# Refining a nanobody against a P27-family phage terminase small subunit

The target is a phage terminase small subunit of the P27 family, from a bacterial source. Its binding site is a mostly helical surface rich in leucine and alanine, with several charged side chains and a nearby N-terminal loop.

Target sequence: MKSPAPPKHLSAEARRWWRRLVSEYDITDEAGLLLLLAALEAFDRMRDAQAEIGRDGIVTLDRFGQRKPHPACVIERDARAQMLAALRALNLDLEPVRDAPGRPPGR

Starting nanobody (VHH) sequence: QLQLVESGGGLVQAGGSLRLSCTASGSYDLAGWFRQGPGKEREFVAYINLLFGITYYADSVKGRFTISRDNAKNTLYLQMNSLKSEDTAVYYCAAINYSREPTLVWGKGTRVTVSS

The two are predicted to dock like this:
Amino acid sequence: MKSPAPPKHLSAEARRWWRRLVSEYDITDEAGLLLLLAALEAFDRMRDAQAEIGRDGIVTLDRFGQRKPHPACVIERDARAQMLAALRALNLDLEPVRDAPGRPPGR
Amino acid sequence: QLQLVESGGGLVQAGGSLRLSCTASGSYDLAGWFRQGPGKEREFVAYINLLFGITYYADSVKGRFTISRDNAKNTLYLQMNSLKSEDTAVYYCAAINYSREPTLVWGKGTRVTVSS
């Protein structure tokens, strides 16, 4: 597969990122594509959490009337962390491909 | 250090079934199965993201293969049904734990031969 299509279970936004990142960094190896998939699954989870927060606000009241963060705030934080961990495992030092080699070696 | 050991390969007739196992020495966040047929490049088969409970399959195996995990045994499975001669390959398990080993760890592989 020369230019692997984004998996269809990803959101439209995540699929746009897949195409952009595969092209920018020339990601063609199995390990790289698997890690990209995991990163974008985390991205979608992060966006779902952001949408819940947008509807409800970042603060809710507990059973004592005390202000507490919306439960989705923890989900967003954790999803963002997982996305960044997967991107770091891809060893994306964020230099776009021009005349340079594709994906940097993994670490 | 994460280590993976595959088992369950063997000879099977076309149309038959086989279940592969992959036992891990530690925890991981995502895992998958890959295969390499005779004279071919290694290709993706199936994936599981344990963090989000997501599975994904190559088109060539979708509907016939199922990836699953037994958490108590720390064992990943690939149930392969309706096997075809084109499924003949060495099957590899691969996994990653982001917090420990930021690279994909591979097993040694288990051979599957589908006879017609």

Residues are numbered sequentially along each chain, not by an antibody scheme. Every structure and every effect on binding described here was computed rather than measured.

In the starting model, the binder's Tyr47 and Asn49 hydrogen-bonded to target Glu41, while its Phe52 and Ile54 packed against the same residue. Binder Tyr56 reached the target's loop, and binder Tyr98, Pro102 and Leu104 covered nonpolar patches on the helices. Each mutant was made from the running best and compared with it.

## N49K

Think of N49K as a large predicted downgrade to binding. Binder Asn49 had hydrogen-bonded to target Glu41, and with lysine there, the nanobody could not be placed reliably. Lysine might seem a natural partner for glutamate, but its longer side chain may not have fitted where the short amide did. The starting design was kept.

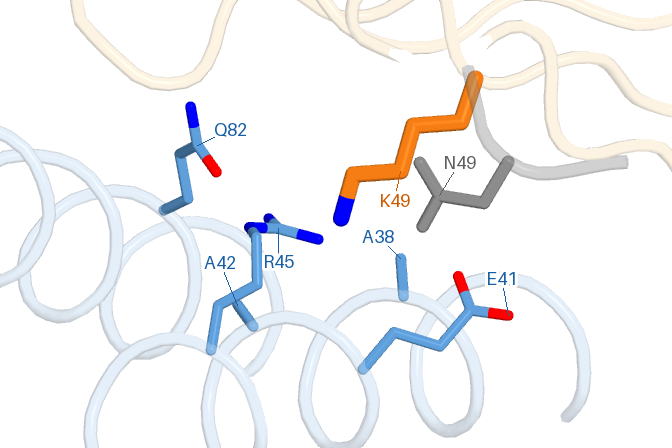
N49K, with the old side chain in gray, the new one in orange, and target residues including Glu41 and Gln82 in blue. Throughout, dashed lines are the polar contacts of just the one model drawn; a bond that most other predictions lack is treated as absent in the text.

## P102T + L104F

Swapping in P102T + L104F left the nanobody a stronger predicted binder. Leu104 had touched target Ala31 and Leu34, and Phe104 kept both while adding Leu35. Binder position 102 shifted its contact from target Ala89 to Leu92. The aromatic ring plausibly covered the hydrophobic patch more fully, though the gain could not be assigned to either replacement alone. Both were carried forward.

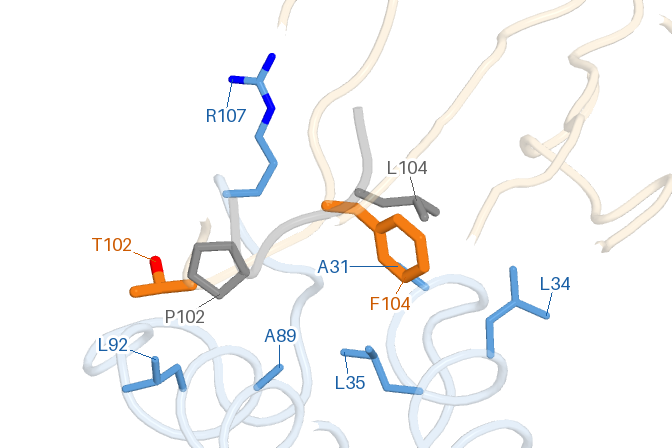
P102T + L104F beside target Ala31, Leu34, Leu35, Ala89 and Leu92.

## L30F + T102Y

When L30F + T102Y entered the running best, modelled binding was greatly weakened. Phe30 rested on target Ala38, as Leu30 had in the running best. Tyr102 gave up threonine's contact with target Leu92 and only grazed Arg88 and Ala89. Crowding at binder position 30 or poorer packing at 102 could have been responsible, and neither replacement was kept.

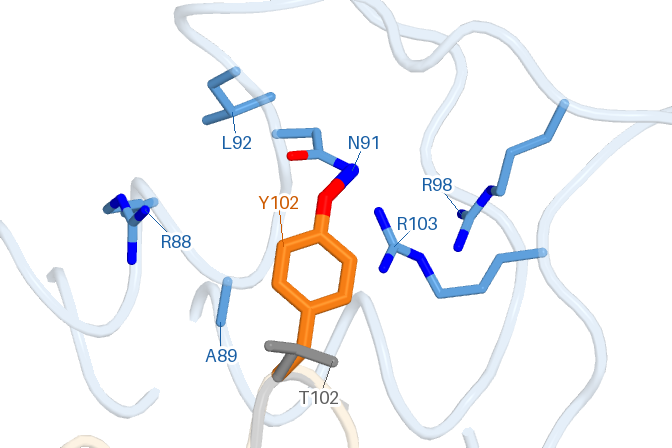
T102Y near target Arg88, Ala89 and Leu92.

## T55I

The binder with T55I was a stronger predicted hit than the running best. Neither threonine nor isoleucine held a steady contact with the target, although the binder's Phe34 and Trp106 newly reached target Ala31. Any benefit was presumably indirect, perhaps through the strand carrying binder Ile54 and Tyr56. T55I was carried forward.

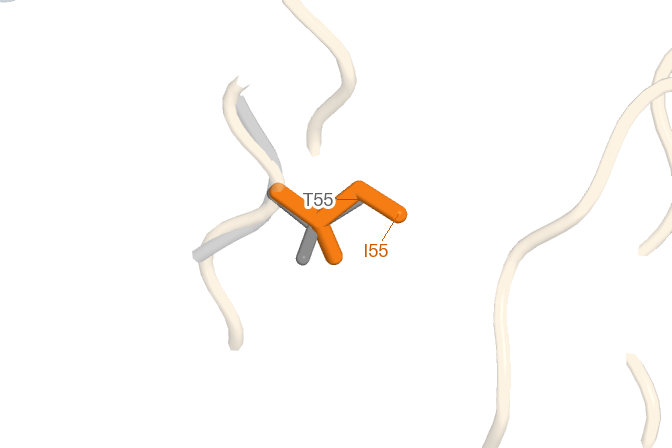
T55I, with no target residue near enough to be drawn.

## Y47M + F104V

Introduced into the running best, Y47M + F104V produced a large loss in computed binding. Tyr47 had packed against target Leu34, Leu37 and Glu41 and hydrogen-bonded to that glutamate, while Phe104 had covered target Ala31, Leu34 and Leu35. The mutant had no dependable bound arrangement. Removing both rings probably cost too much packing, and the pair was dropped.

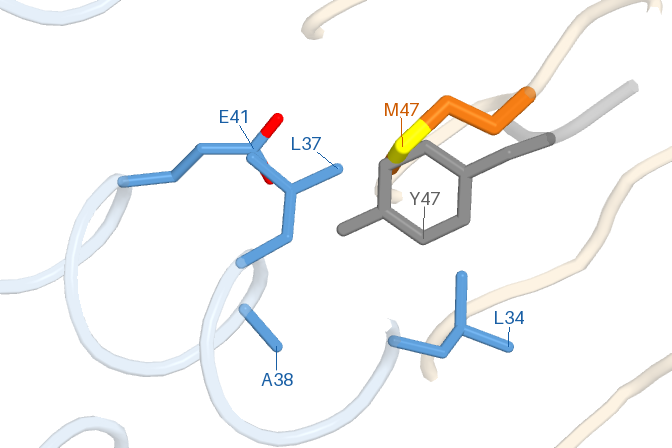
Y47M facing target Leu34, Leu37, Ala38 and Glu41.

## Y56I

Y56I amounted to a steep downgrade in predicted binding. Tyr56 had spanned target Pro7, His9 and Leu37, whereas isoleucine reached only His9. Other binder contacts with target Glu30 and Ala31 also disappeared. The long, flat ring seemed necessary to bridge loop and helix, so tyrosine stayed.

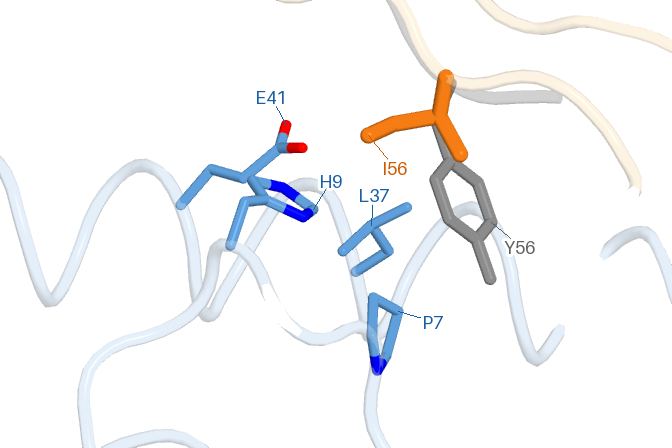
Y56I beside target Pro7, His9 and Leu37.

## T102W

Swapping in T102W gave an about equally good binder in the prediction. In this comparison, both threonine and tryptophan merely brushed target Ala89. The position apparently had room for a bulky side chain but offered it little to grip. Thr102 was retained.

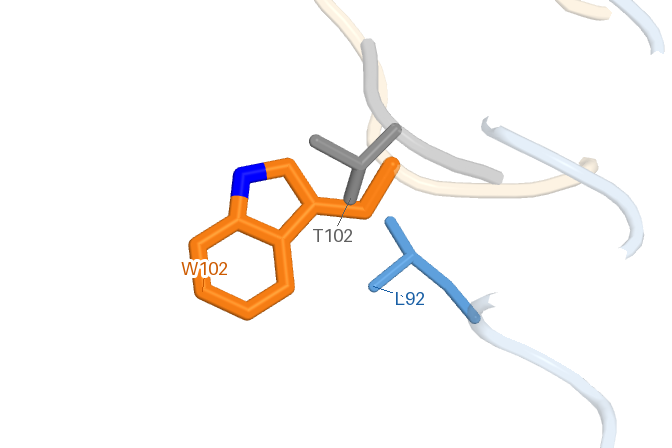
T102W near target Leu92.

## F52L

With F52L introduced, predicted binding improved. Leu52 preserved phenylalanine's packing against target Glu41, Ala42 and Arg45 and added a backbone hydrogen bond to Arg45, although binder Phe44 lost touch with target Glu30. The smaller side chain may have let the binder's loop settle into hydrogen-bonding range. F52L joined the running best.

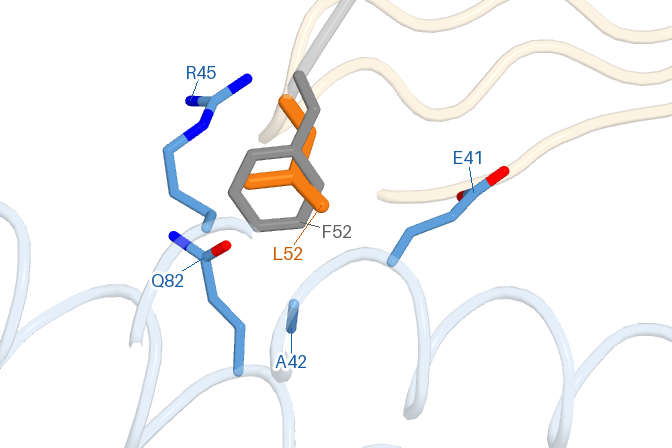
F52L against target Glu41, Ala42 and Arg45.

## I96L

The I96L mutant was computed to be a hit comparable to the running best. Both isomers made only glancing contact with target Leu35 and Ala89, so moving the branch probably mattered little. The binder's Phe34 and Trp106 lost their contacts with target Ala31 at no evident cost, which suggested that these were minor. Ile96 stayed.

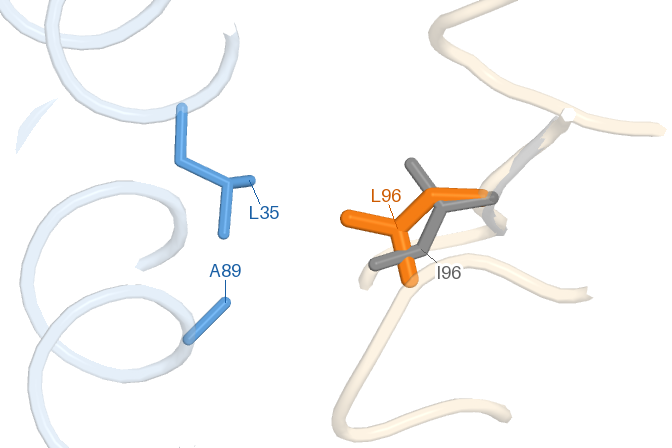
I96L near target Leu35 and Ala89.

## Y47L

Y47L produced a severe loss in modelled binding. Leucine still touched target Leu34 but lost tyrosine's packing on Leu37 and Glu41, along with the hydrogen bond. Hydrophobicity alone appeared insufficient where the target presented both leucines and a carboxylate. The replacement was discarded.

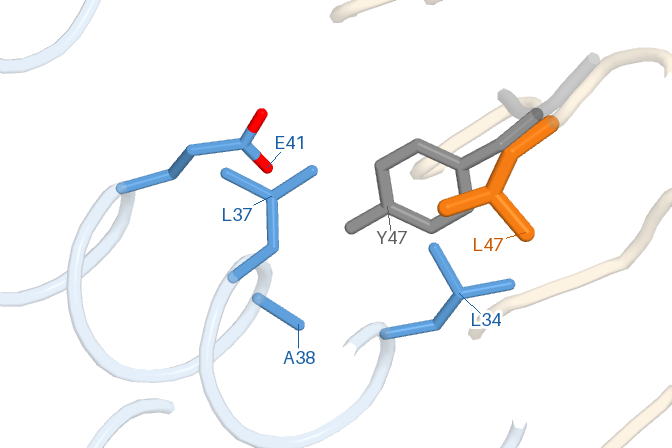
Y47L opposite target Leu34, Leu37 and Glu41.

## Y47V

Think of Y47V as a predicted downgrade, though a milder one than Y47L. Valine likewise kept only target Leu34 among tyrosine's partners. New packing of binder Phe44 on target Glu30, and of binder Ile96 on target Leu35, may have softened the loss. Tyr47 remained.

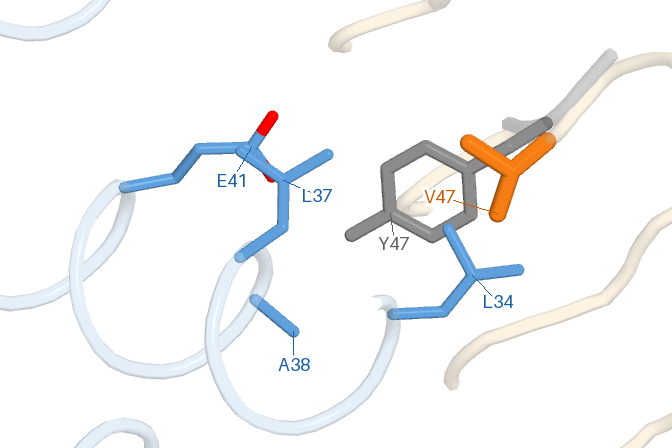
Y47V with target Leu34, Leu37, Ala38 and Glu41.

## Y98L + T102N

Swapping in Y98L + T102N left predicted binding about as good as before. Leu98 covered target Ala85 and Ala86 as tyrosine had, and Asn102 took over threonine's contact with target Leu92. Binder Asn49 gained a hydrogen bond to target Gln82 and binder Leu51 reached target Asp78, while some packing on target Ala31 was lost. The alanine patch seemed not to require an aromatic ring, but the pair was not adopted.

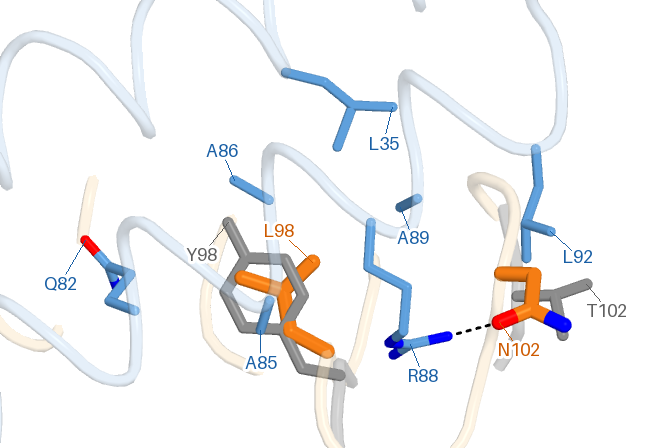
Y98L + T102N over target Ala85, Ala86 and Leu92.

## Y47I + Y98R

When Y47I + Y98R was introduced, computed binding weakened sharply. No trustworthy complex emerged, so the new contacts were unknown. Isoleucine could not supply Tyr47's hydrogen bond to target Glu41, and arginine brought a charge to a position that had faced target Ala85 and Ala86. Either could have hurt, and both were dropped.

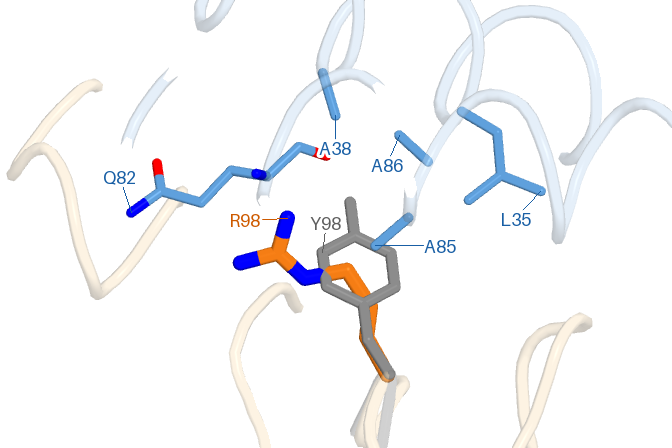
Y98R, laid onto the earlier design's pose, near target Gln82, Ala85 and Ala86.

## Y47R + N49V

The binder with Y47R + N49V was a far weaker predicted hit than the running best. Arg47 formed a salt bridge with target Glu41 but abandoned Leu34 and Leu37. Val49 lost asparagine's hydrogen bond and only skimmed target Ala38, Glu41 and Gln82. Binder Leu52 also shifted from target Glu41 toward Gln82. The charge pair apparently could not make up for the lost packing and hydrogen bonds, and the mutant was set aside.

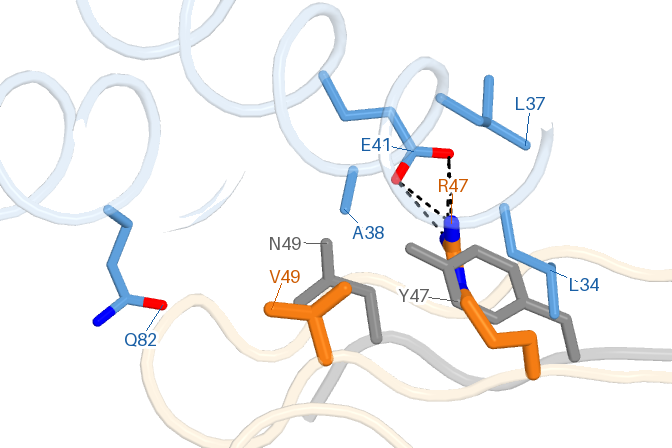
Y47R + N49V around target Leu34, Leu37, Glu41 and Gln82.

## I54Y

Introduced into the running best, I54Y produced essentially no net change in expected binding. Tyr54 kept isoleucine's contact with target Glu41 and extended to His9, while binder Trp106 left target Ala31. The longer reach brought no clear benefit, so Ile54 stayed.

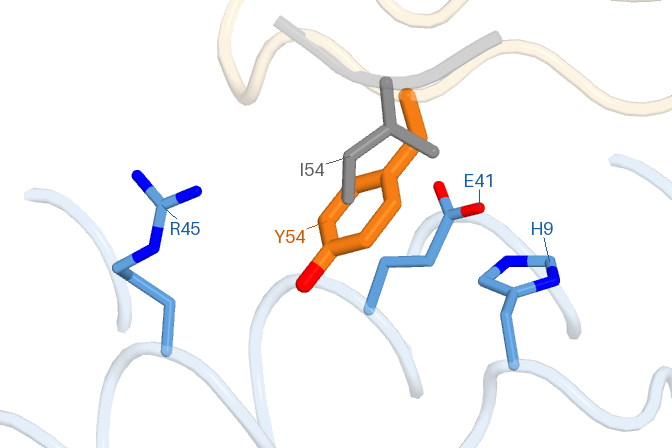
I54Y beside target His9, Glu41 and Arg45.

## T102N

On its own, T102N was a neutral replacement for predicted binding. Asparagine lay against target Leu92 just as threonine had, consistent with a tolerant position. The binder's Phe34 and Trp106 again parted from target Ala31 without apparent penalty. The running best was unchanged.

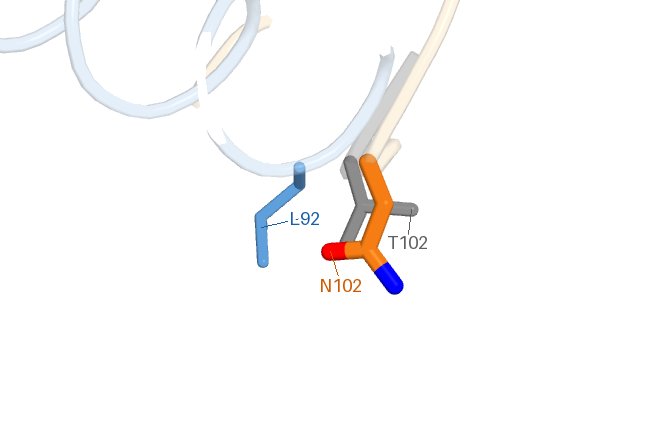
T102N next to target Leu92.

## L30F + L51Y

Swapping in L30F + L51Y left a much weaker binder in the model. Phe30 kept target Ala38 and added Leu34. Tyr51 kept target Gln82, packed against Asp78 and hydrogen-bonded to the backbone of Asp78 and Ala79. Only the seemingly minor packing on target Ala31 was lost, so the contacts did not explain the result. Both mutants containing L30F fared badly, which cast suspicion on it, but it was never tested alone. The pair was rejected.

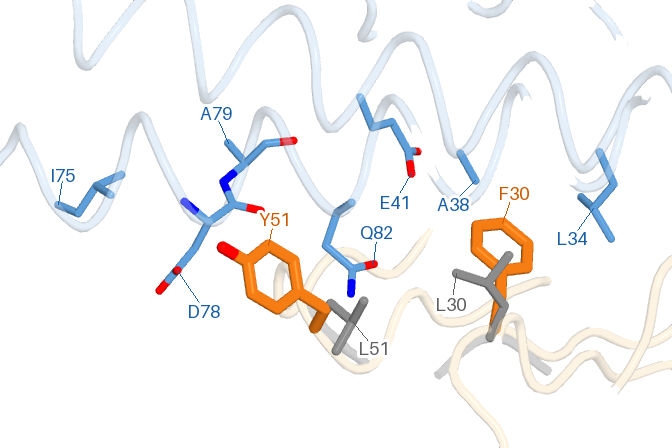
L30F + L51Y among target Leu34, Ala38, Asp78, Ala79 and Gln82.

## Y28F

When Y28F was introduced, predicted binding was essentially unchanged. Neither ring made lasting contact with the target, so the hydroxyl probably had no role at the interface. Tyr28 was kept.

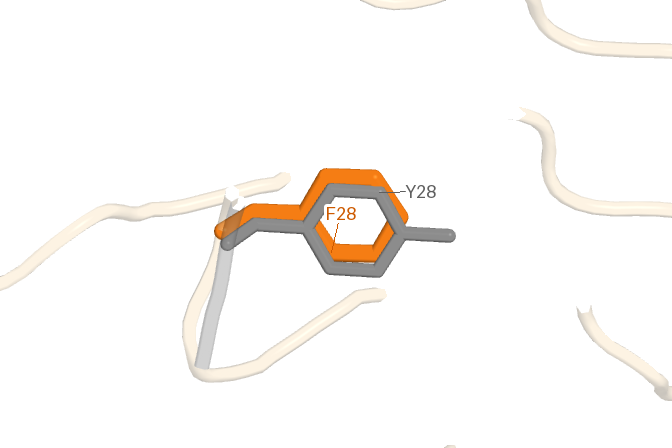
Y28F, with no target residue close enough to appear.

## The final design

The overall best design carried F52L + T55I + P102T + L104F. It was predicted to bind far better than the starting nanobody, with a confidently modelled interface.

Final sequence: QLQLVESGGGLVQAGGSLRLSCTASGSYDLAGWFRQGPGKEREFVAYINLLLGIIYYADSVKGRFTISRDNAKNTLYLQMNSLKSEDTAVYYCAAINYSRETTFVWGKGTRVTVSS

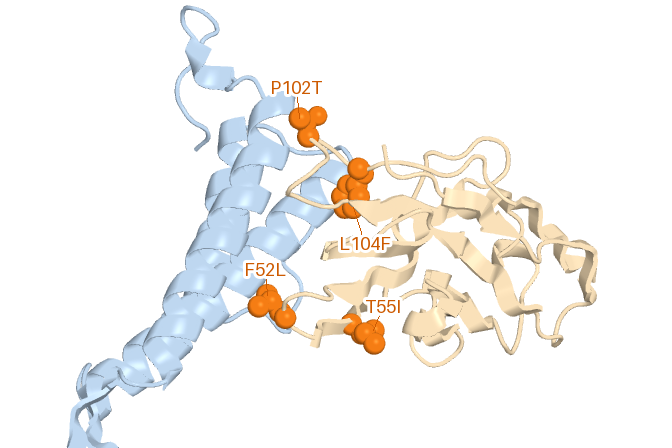
The whole final complex, with the target in pale blue, the binder in pale orange and the side chains that differ from the start as orange spheres.

## What this target wants from a binder

The predictions favored a binder that covered the target's leucine-rich helix while hydrogen-bonding to its Glu41. Tyrosine at binder position 47 did both, supported by a short amide at 49, and tyrosine at 56 linked that helix to the target's Pro7 and His9.

Around this core, the models preferred leucine to phenylalanine at binder position 52, beside target Arg45, and isoleucine to threonine at 55, away from direct contact. They also favored binder Phe104 over target Ala31, Leu34 and Leu35, introduced together with binder Thr102. Binder positions 28, 54, 96, 98 and 102 each accepted at least one alternative without clear gain.

The predictions argued against aliphatic side chains at binder positions 47 and 56 and against lysine at 49. Less certainly, because the evidence came from paired replacements, they disfavored phenylalanine at 30 and trading Tyr47's broad packing for a salt bridge.